Side-chain swaps in a minibinder against a WhiB family regulator

The starting design is a 92-residue helical minibinder, modelled with its third helix lying along a helical surface of the target, a WhiB family transcriptional regulator from Streptomyces cyaneofuscatus. Its poses and all effects on binding described here are computed predictions, and none has been measured.

The target sequence, possibly one domain of the protein, is: MSIDAFFRGDGETDIEWAPRRTAALRLCAGCPVRAACEELALRDGEGDPDTDEIVRGGLTGPELAAARAAHAVRLAVAVDADRDTEGSQLDALMTERHALAIASTERVRDGKRVPAAVVQQEQNAKVRTLNLLITQARTARRTRAGWGVAA

The starting binder sequence is: SLKEDREELLSEVDGLREEVKGMSKEEVEEFIEEKYKEAKAELREKIEDYFSKYGSGNPLKDERIIDIIFDDITDEILEVFDSIRADHARSQ

At one end of the interface, binder Leu60, Glu63 and Arg64 gather around target Asn124, with Glu63 also pairing with target Arg128. In the middle, binder Ile68 rests on target Arg97 and Val127, and the backbone of binder Asp67 hydrogen-bonds to target Asn131. Farther along, binder Asp71, Asp72, Asp75, Leu78 and Asp82 face a track formed by target Arg97, Arg138 and Arg142. Each mutant is built on, and compared with, the best design up to that point, called the working design.

The first mutant, p.Asp72Lys, replaces an aspartate that forms salt bridges with target Arg97 and Arg138. If this swap were made, binding would probably be severely compromised. No reliable pose emerges, so new contacts cannot be described. The likely cause is the charge reversal, which removes the salt bridges and sets a positive side chain between positive neighbours.

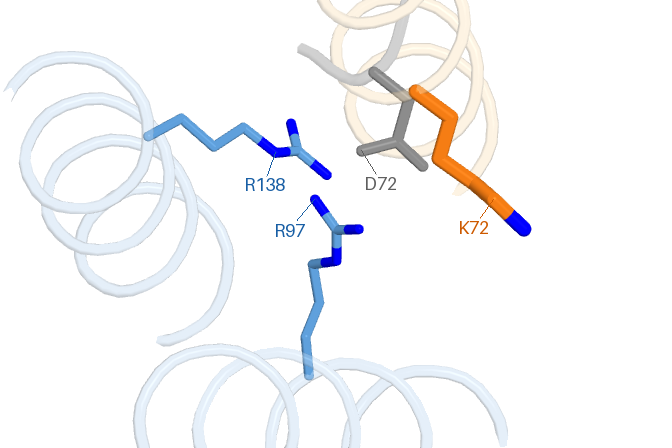
The p.Asp72Lys swap beside target Arg97 and Arg138, with the old side chain in gray, the new one in orange and target residues in blue. Each close-up shows one of several predicted models, with close polar atoms joined by dashes; a bond that most other predictions lack is treated as absent in the text.

The p.Tyr36Leu swap alters a residue of the binder's second helix that has no stable contact with the target. Under this swap, predicted affinity holds steady, and the working design is kept. Leucine makes no lasting contact either, but the pose moves. Binder Arg64 now packs against target Asn124 and Val127, while binder Asp71 trades its bonds to target Arg97, Thr135 and Arg138 for a hydrogen bond to Asn131. That these bonds go at no net cost suggests that they contribute little.

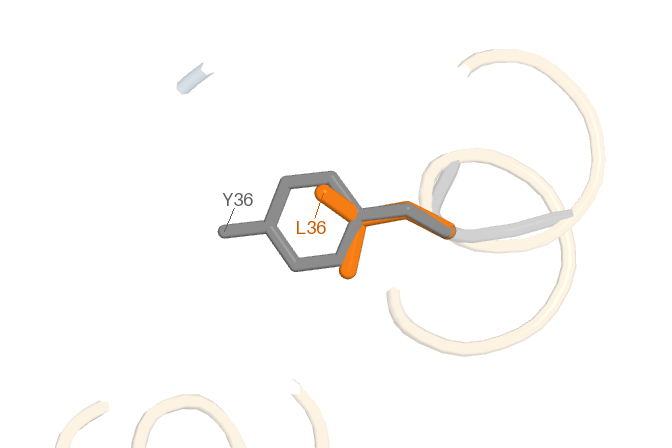
The p.Tyr36Leu swap, with the old binder laid onto the new pose and no target residue near enough to draw.

The mutant p.Tyr36Leu/p.Ser52Ala combines that swap with another in the second helix, where Ser52 also lacks a steady partner on the target. Its predicted affinity is similar to that of the working design, and neither swap is kept. Both new residues stay clear of the target. Binder Asp71 makes the same exchange of partners as before, again hinting that its salt bridges are dispensable.

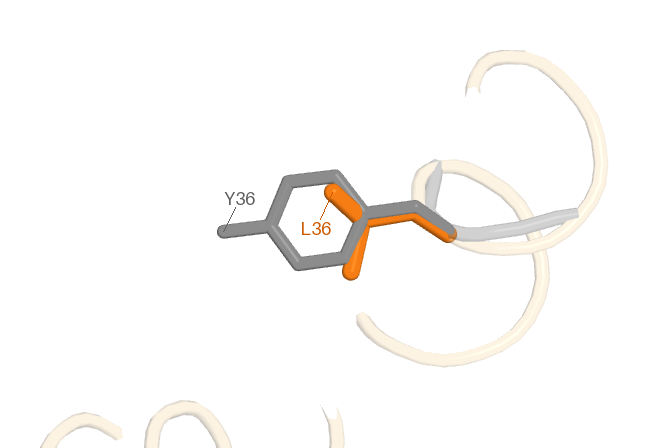
The p.Tyr36Leu swap in the double mutant, with the old binder laid onto the new pose and no target residue in range.

In p.Ile68Pro, the residue replaced lies mid-way along the third helix and packs against target Arg97 and Val127. When binding is evaluated computationally, the swap hurts it badly. The mutant has no dependable pose. Proline cannot donate a backbone hydrogen bond and tends to kink a helix, so it probably disturbs the binding helix as well as removing a hydrophobic contact. The two effects cannot be separated here.

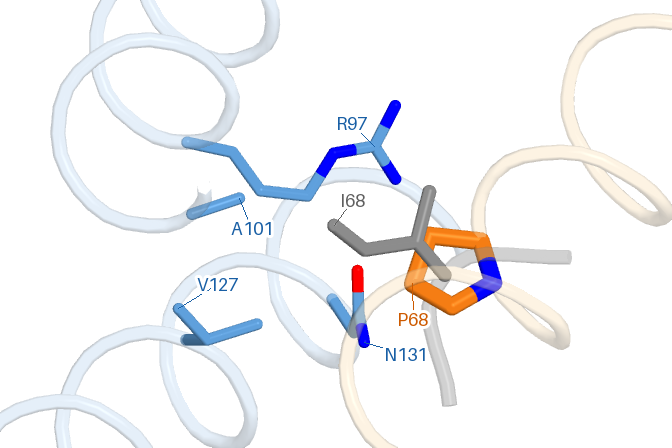
The p.Ile68Pro swap with target Arg97, Ala101, Val127 and Asn131.

The p.Leu60Ala swap shortens a side chain that lies against target Ala117, Gln120 and Gln121, at a position whose backbone hydrogen-bonds to target Asn124. Predicted affinity for this mutant goes down, and no trustworthy pose is found. Alanine suits a helix and can make the same backbone bond, so the loss probably reflects the missing bulk: a methyl group cannot cover the surface that leucine does.

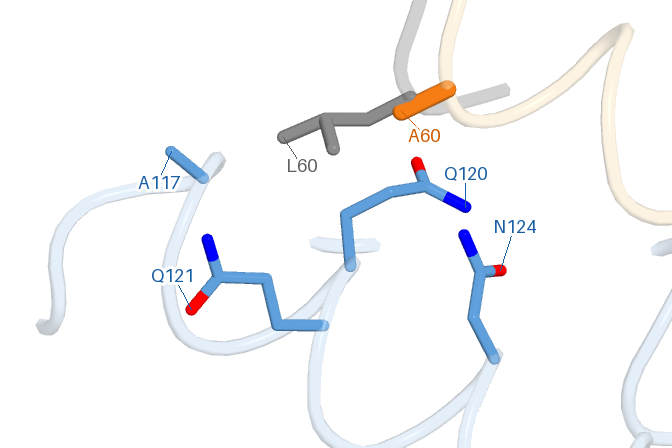
The p.Leu60Ala swap with target Ala117, Gln120, Gln121 and Asn124.

Farther along the helix, p.Leu78Ile changes a residue that packs against target Arg142. If the binder undergoes this swap, the complex is expected to form about as readily, so leucine stays. Isoleucine makes the same contact. An arginine offers a stretch of hydrocarbon below its charged tip, and either isomer seems able to rest on it.

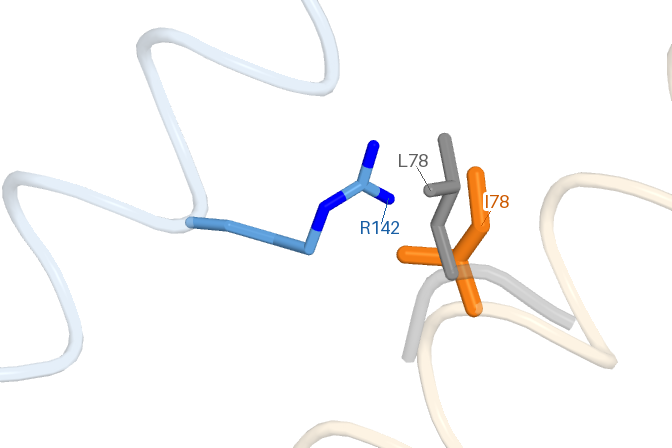
The p.Leu78Ile swap beside target Arg142.

The mutant p.Gly15Ala/p.Arg64Met joins a swap in the first helix, out of steady contact with the target, to one in the interface. Binder Arg64 packs against target Ala101 and Gln123, and hydrogen-bonds to Gln123, Asn124 and the backbone of Leu100. If both swaps were made, binding would probably be improved, and this mutant becomes the working design. In a shifted pose, Met64 lies against target Ala101, Asn124 and Val127, while Ala15 makes no contact. A flexible, uncharged chain may suit this partly hydrophobic patch on an arginine-rich surface, and alanine may stabilise the first helix. Neither swap is tested alone, so the credit cannot be divided.

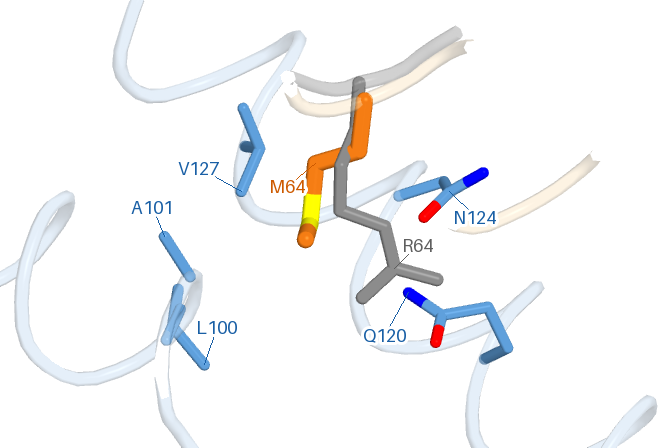
The p.Arg64Met swap with target Leu100, Ala101, Gln120, Asn124 and Val127, the old binder being laid onto the new pose.

In p.Met64Leu/p.Ile69Lys, the methionine on target Ala101, Asn124 and Val127 is replaced together with an isoleucine that only grazes target Ile3. Under these swaps, predicted affinity goes down, and both are dropped. The pose shifts, with Leu64 keeping the methionine's partners and Lys69 finding none. The contacts do not explain the loss, although branched leucine may fit the patch less well, or the added positive charge may be unfavourable.

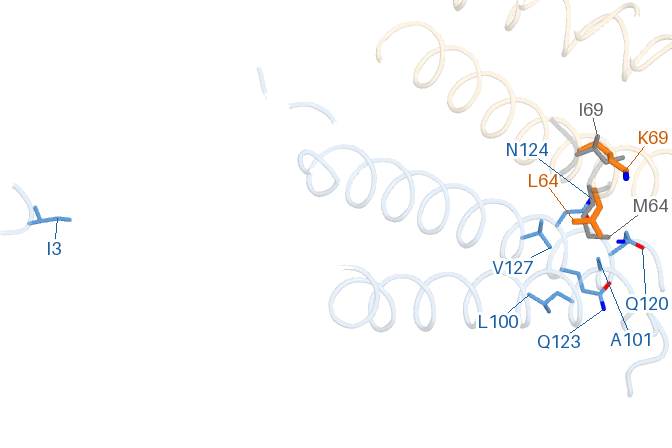
The p.Met64Leu/p.Ile69Lys swaps with target Ile3, Leu100, Ala101, Gln120, Gln123, Asn124 and Val127.

The mutant p.Leu9Trp/p.Ile77Tyr puts aromatic rings in the first and third helices, where Leu9 just brushes target Arg34 and Ile77 just brushes target Val33. Its modelled affinity is close to that of the working design, which is retained. The pose moves, and neither ring settles on the target. Extra bulk apparently adds nothing when it finds no surface to cover.

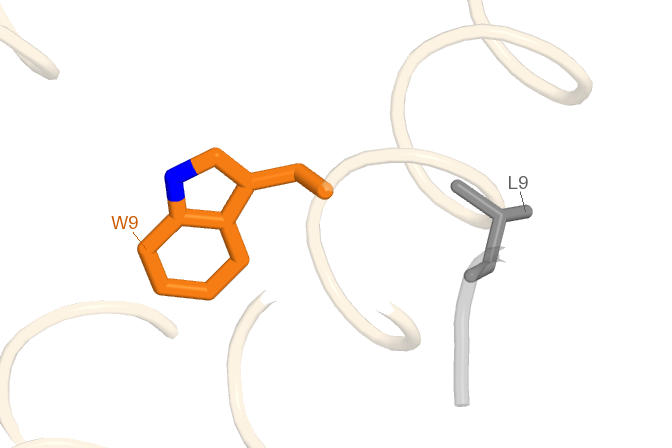
The p.Leu9Trp swap, with the old binder laid onto the new pose and no target residue close enough to show.

The p.Asp71Val swap acts on an aspartate that, in the working design, has lost its original salt bridges and simply packs against target Asn131. Evaluated in the model, this swap helps binding greatly, and it is carried forward. The pose shifts, and valine packs against the same asparagine. The partner is unchanged, so the gain probably comes from the character of the side chain. Burying a carboxylate without a steady charge partner costs it favourable contact with water, whereas a compact nonpolar group pays no such price.

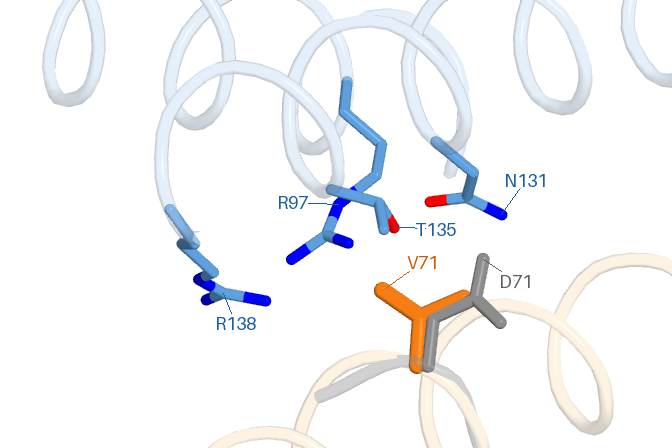
The p.Asp71Val swap with target Arg97, Asn131, Thr135 and Arg138.

In the first helix, p.Glu19Asp shortens an acidic residue that has no lasting contact with the target. Predicted affinity for this mutant goes up, and it becomes the working design. Aspartate keeps the charge and is equally out of contact, so the interface offers no explanation for the gain.

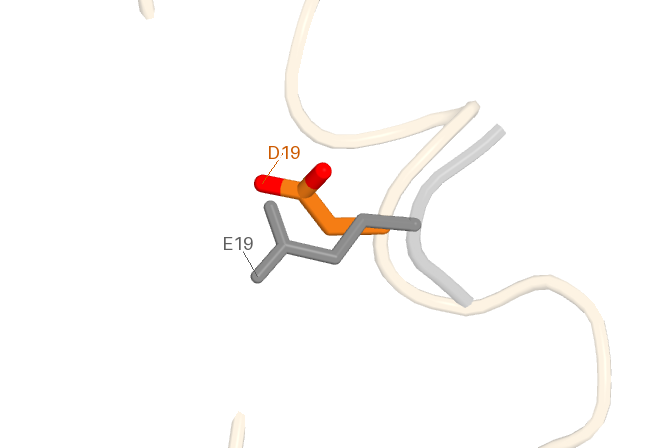
The p.Glu19Asp swap, with the old binder laid onto the new pose and no target residue within reach.

The mutant p.Lys61Arg/p.Leu78Met changes both ends of the interface, where Lys61 lightly touches target Ala101 and Gln120 and Leu78 rests on target Arg142. If the binder undergoes these swaps, the complex is expected to form as readily as before, and neither is adopted. Arg61 hydrogen-bonds to the backbone of target Ala101 and packs against Gln120, while Met78 keeps the contact with Arg142. The new hydrogen bond brings no evident benefit, perhaps because it only replaces bonds to water.

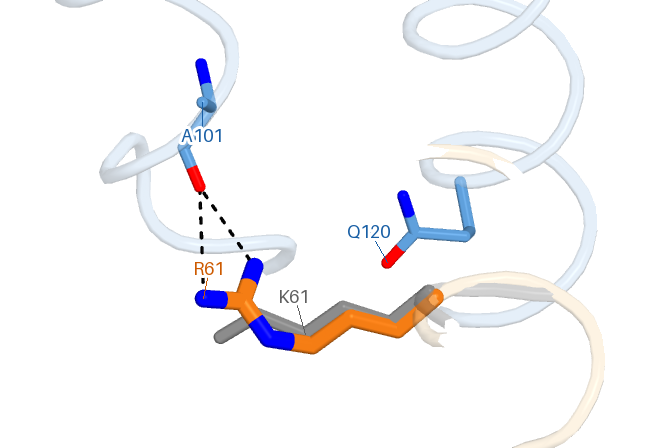
The p.Lys61Arg swap with target Ala101 and Gln120.

In p.Ser56Val/p.Val71His, a loop serine with no steady target contact is replaced along with the valine on target Asn131. If these swaps were made, binding would probably be greatly weakened, so the working design stands. His71 still packs against Asn131 and Val56 makes no contact, but the pose shifts. Binder Asp75 loses its salt bridge to target Arg142 and hydrogen-bonds to Thr135, while binder Lys61 bonds to the backbone of target Ala101. A larger, polar ring at position 71 may push the helix out of place, consistent with valine's advantage over aspartate, though the loop swap could also contribute.

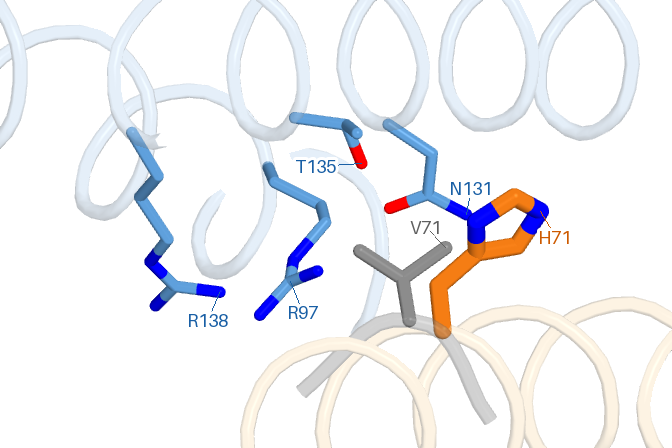
The p.Val71His swap with target Arg97, Asn131, Thr135 and Arg138.

The mutant p.Arg6Lys/p.Lys61Leu alters a first-helix arginine without a stable target partner and the lysine that skims target Ala101 and Gln120. Under these swaps, predicted affinity falls sharply, and both are discarded. The binder adopts a different pose altogether, in which neither new residue holds a contact. The slight contacts lost do not account for so large an effect, and it cannot be assigned to either swap.

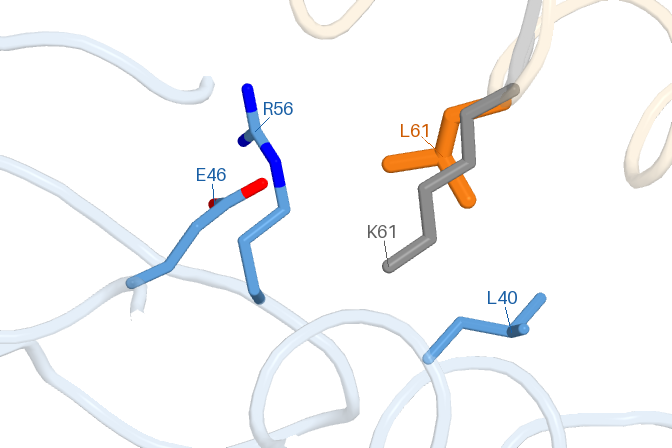
The p.Lys61Leu swap with target Leu40, Glu46 and Arg56, the old binder being laid onto the new pose.

The p.Tyr50Ile swap replaces a second-helix tyrosine that makes no steady contact with the target. This mutant has lower predicted affinity than the working design and is not kept. In a shifted pose, Ile50 packs against target Ala23 and Leu27, outside the main site. The new contact may come at the expense of the fit elsewhere, or the tyrosine may help to hold the binder's own helices together.

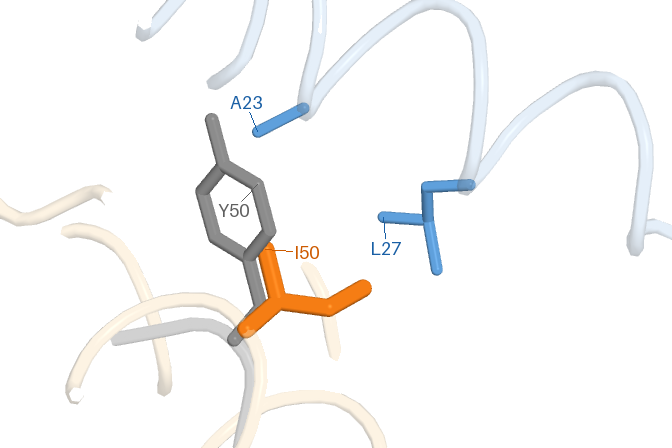
The p.Tyr50Ile swap with target Ala23 and Leu27, the old binder being laid onto the new pose.

In p.Ile69Lys/p.Asp75Glu, Ile69 is by now out of steady contact, while Asp75 packs against target Arg138 and forms salt bridges with Arg138 and Arg142. In the computed evaluation, the pair neither helps nor hurts binding, and the working design is unchanged. Lys69 makes no contact. Glu75 keeps the packing on Arg138 and the bridge to Arg142 but loses the bridge to Arg138, so retaining the negative charge may matter more than its exact reach. The tolerance of Lys69 here also points tentatively to Leu64 as the cause of the earlier loss with p.Met64Leu/p.Ile69Lys.

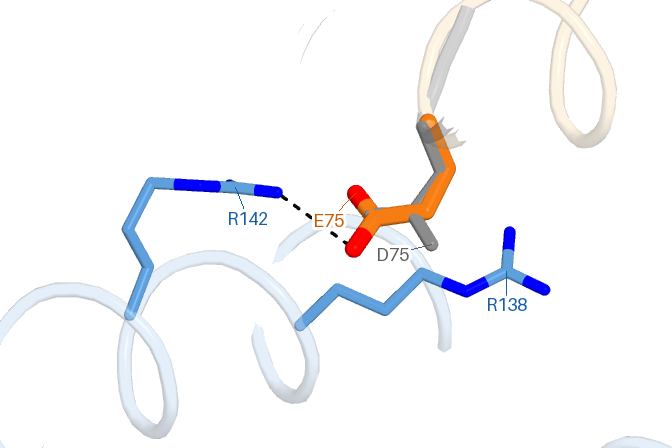
The p.Asp75Glu swap with target Arg138 and Arg142.

The best design overall is therefore p.Gly15Ala/p.Glu19Asp/p.Arg64Met/p.Asp71Val. It has a confidently modelled interface and is predicted to bind far better than the starting design.

Its sequence is: SLKEDREELLSEVDALREDVKGMSKEEVEEFIEEKYKEAKAELREKIEDYFSKYGSGNPLKDEMIIDIIFVDITDEILEVFDSIRADHARSQ

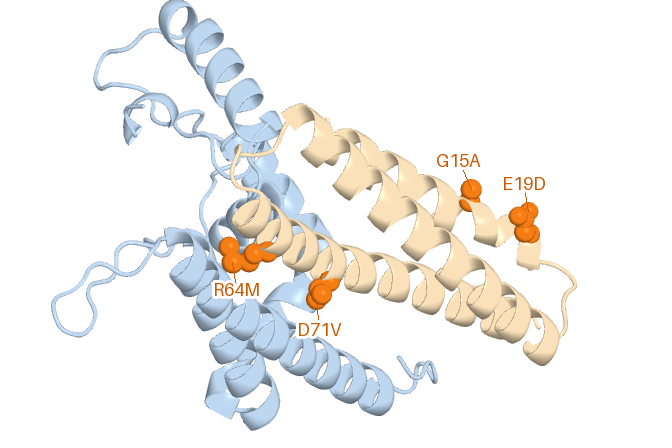
The whole final complex, with the target in pale blue, the binder in pale orange and the side chains that differ from the start as orange spheres.

Against this target, the predictions favour an unbroken helix that is nonpolar along one stretch and acidic along the next. The nonpolar stretch takes a full-sized leucine at binder position 60 against target Ala117, Gln120 and Gln121, and isoleucine at 68 against target Arg97 and Val127. Methionine is the best-supported choice at 64, against target Ala101, Asn124 and Val127, although it is never tested alone. The clearest single gain comes from a compact valine at 71, against target Asn131. In the acidic stretch, binder Asp72 pairs with target Arg97 and Arg138, aspartate or glutamate at 75 engages target Arg138 and Arg142, and binder Asp82, which is never varied, pairs with Arg142. Leucine, isoleucine or methionine at 78 can rest on that same arginine.

The predictions argue against a positive charge at binder position 72, proline at 68, a shortened side chain at 60 and aspartate at 71, and less firmly against histidine at 71 and leucine at 61 or 64. They also favour keeping Tyr50 and adopting Asp19, for reasons the contacts leave unclear. Additional contacts do not by themselves raise predicted affinity, which appears to depend more on how well each side chain suits the surface beneath it.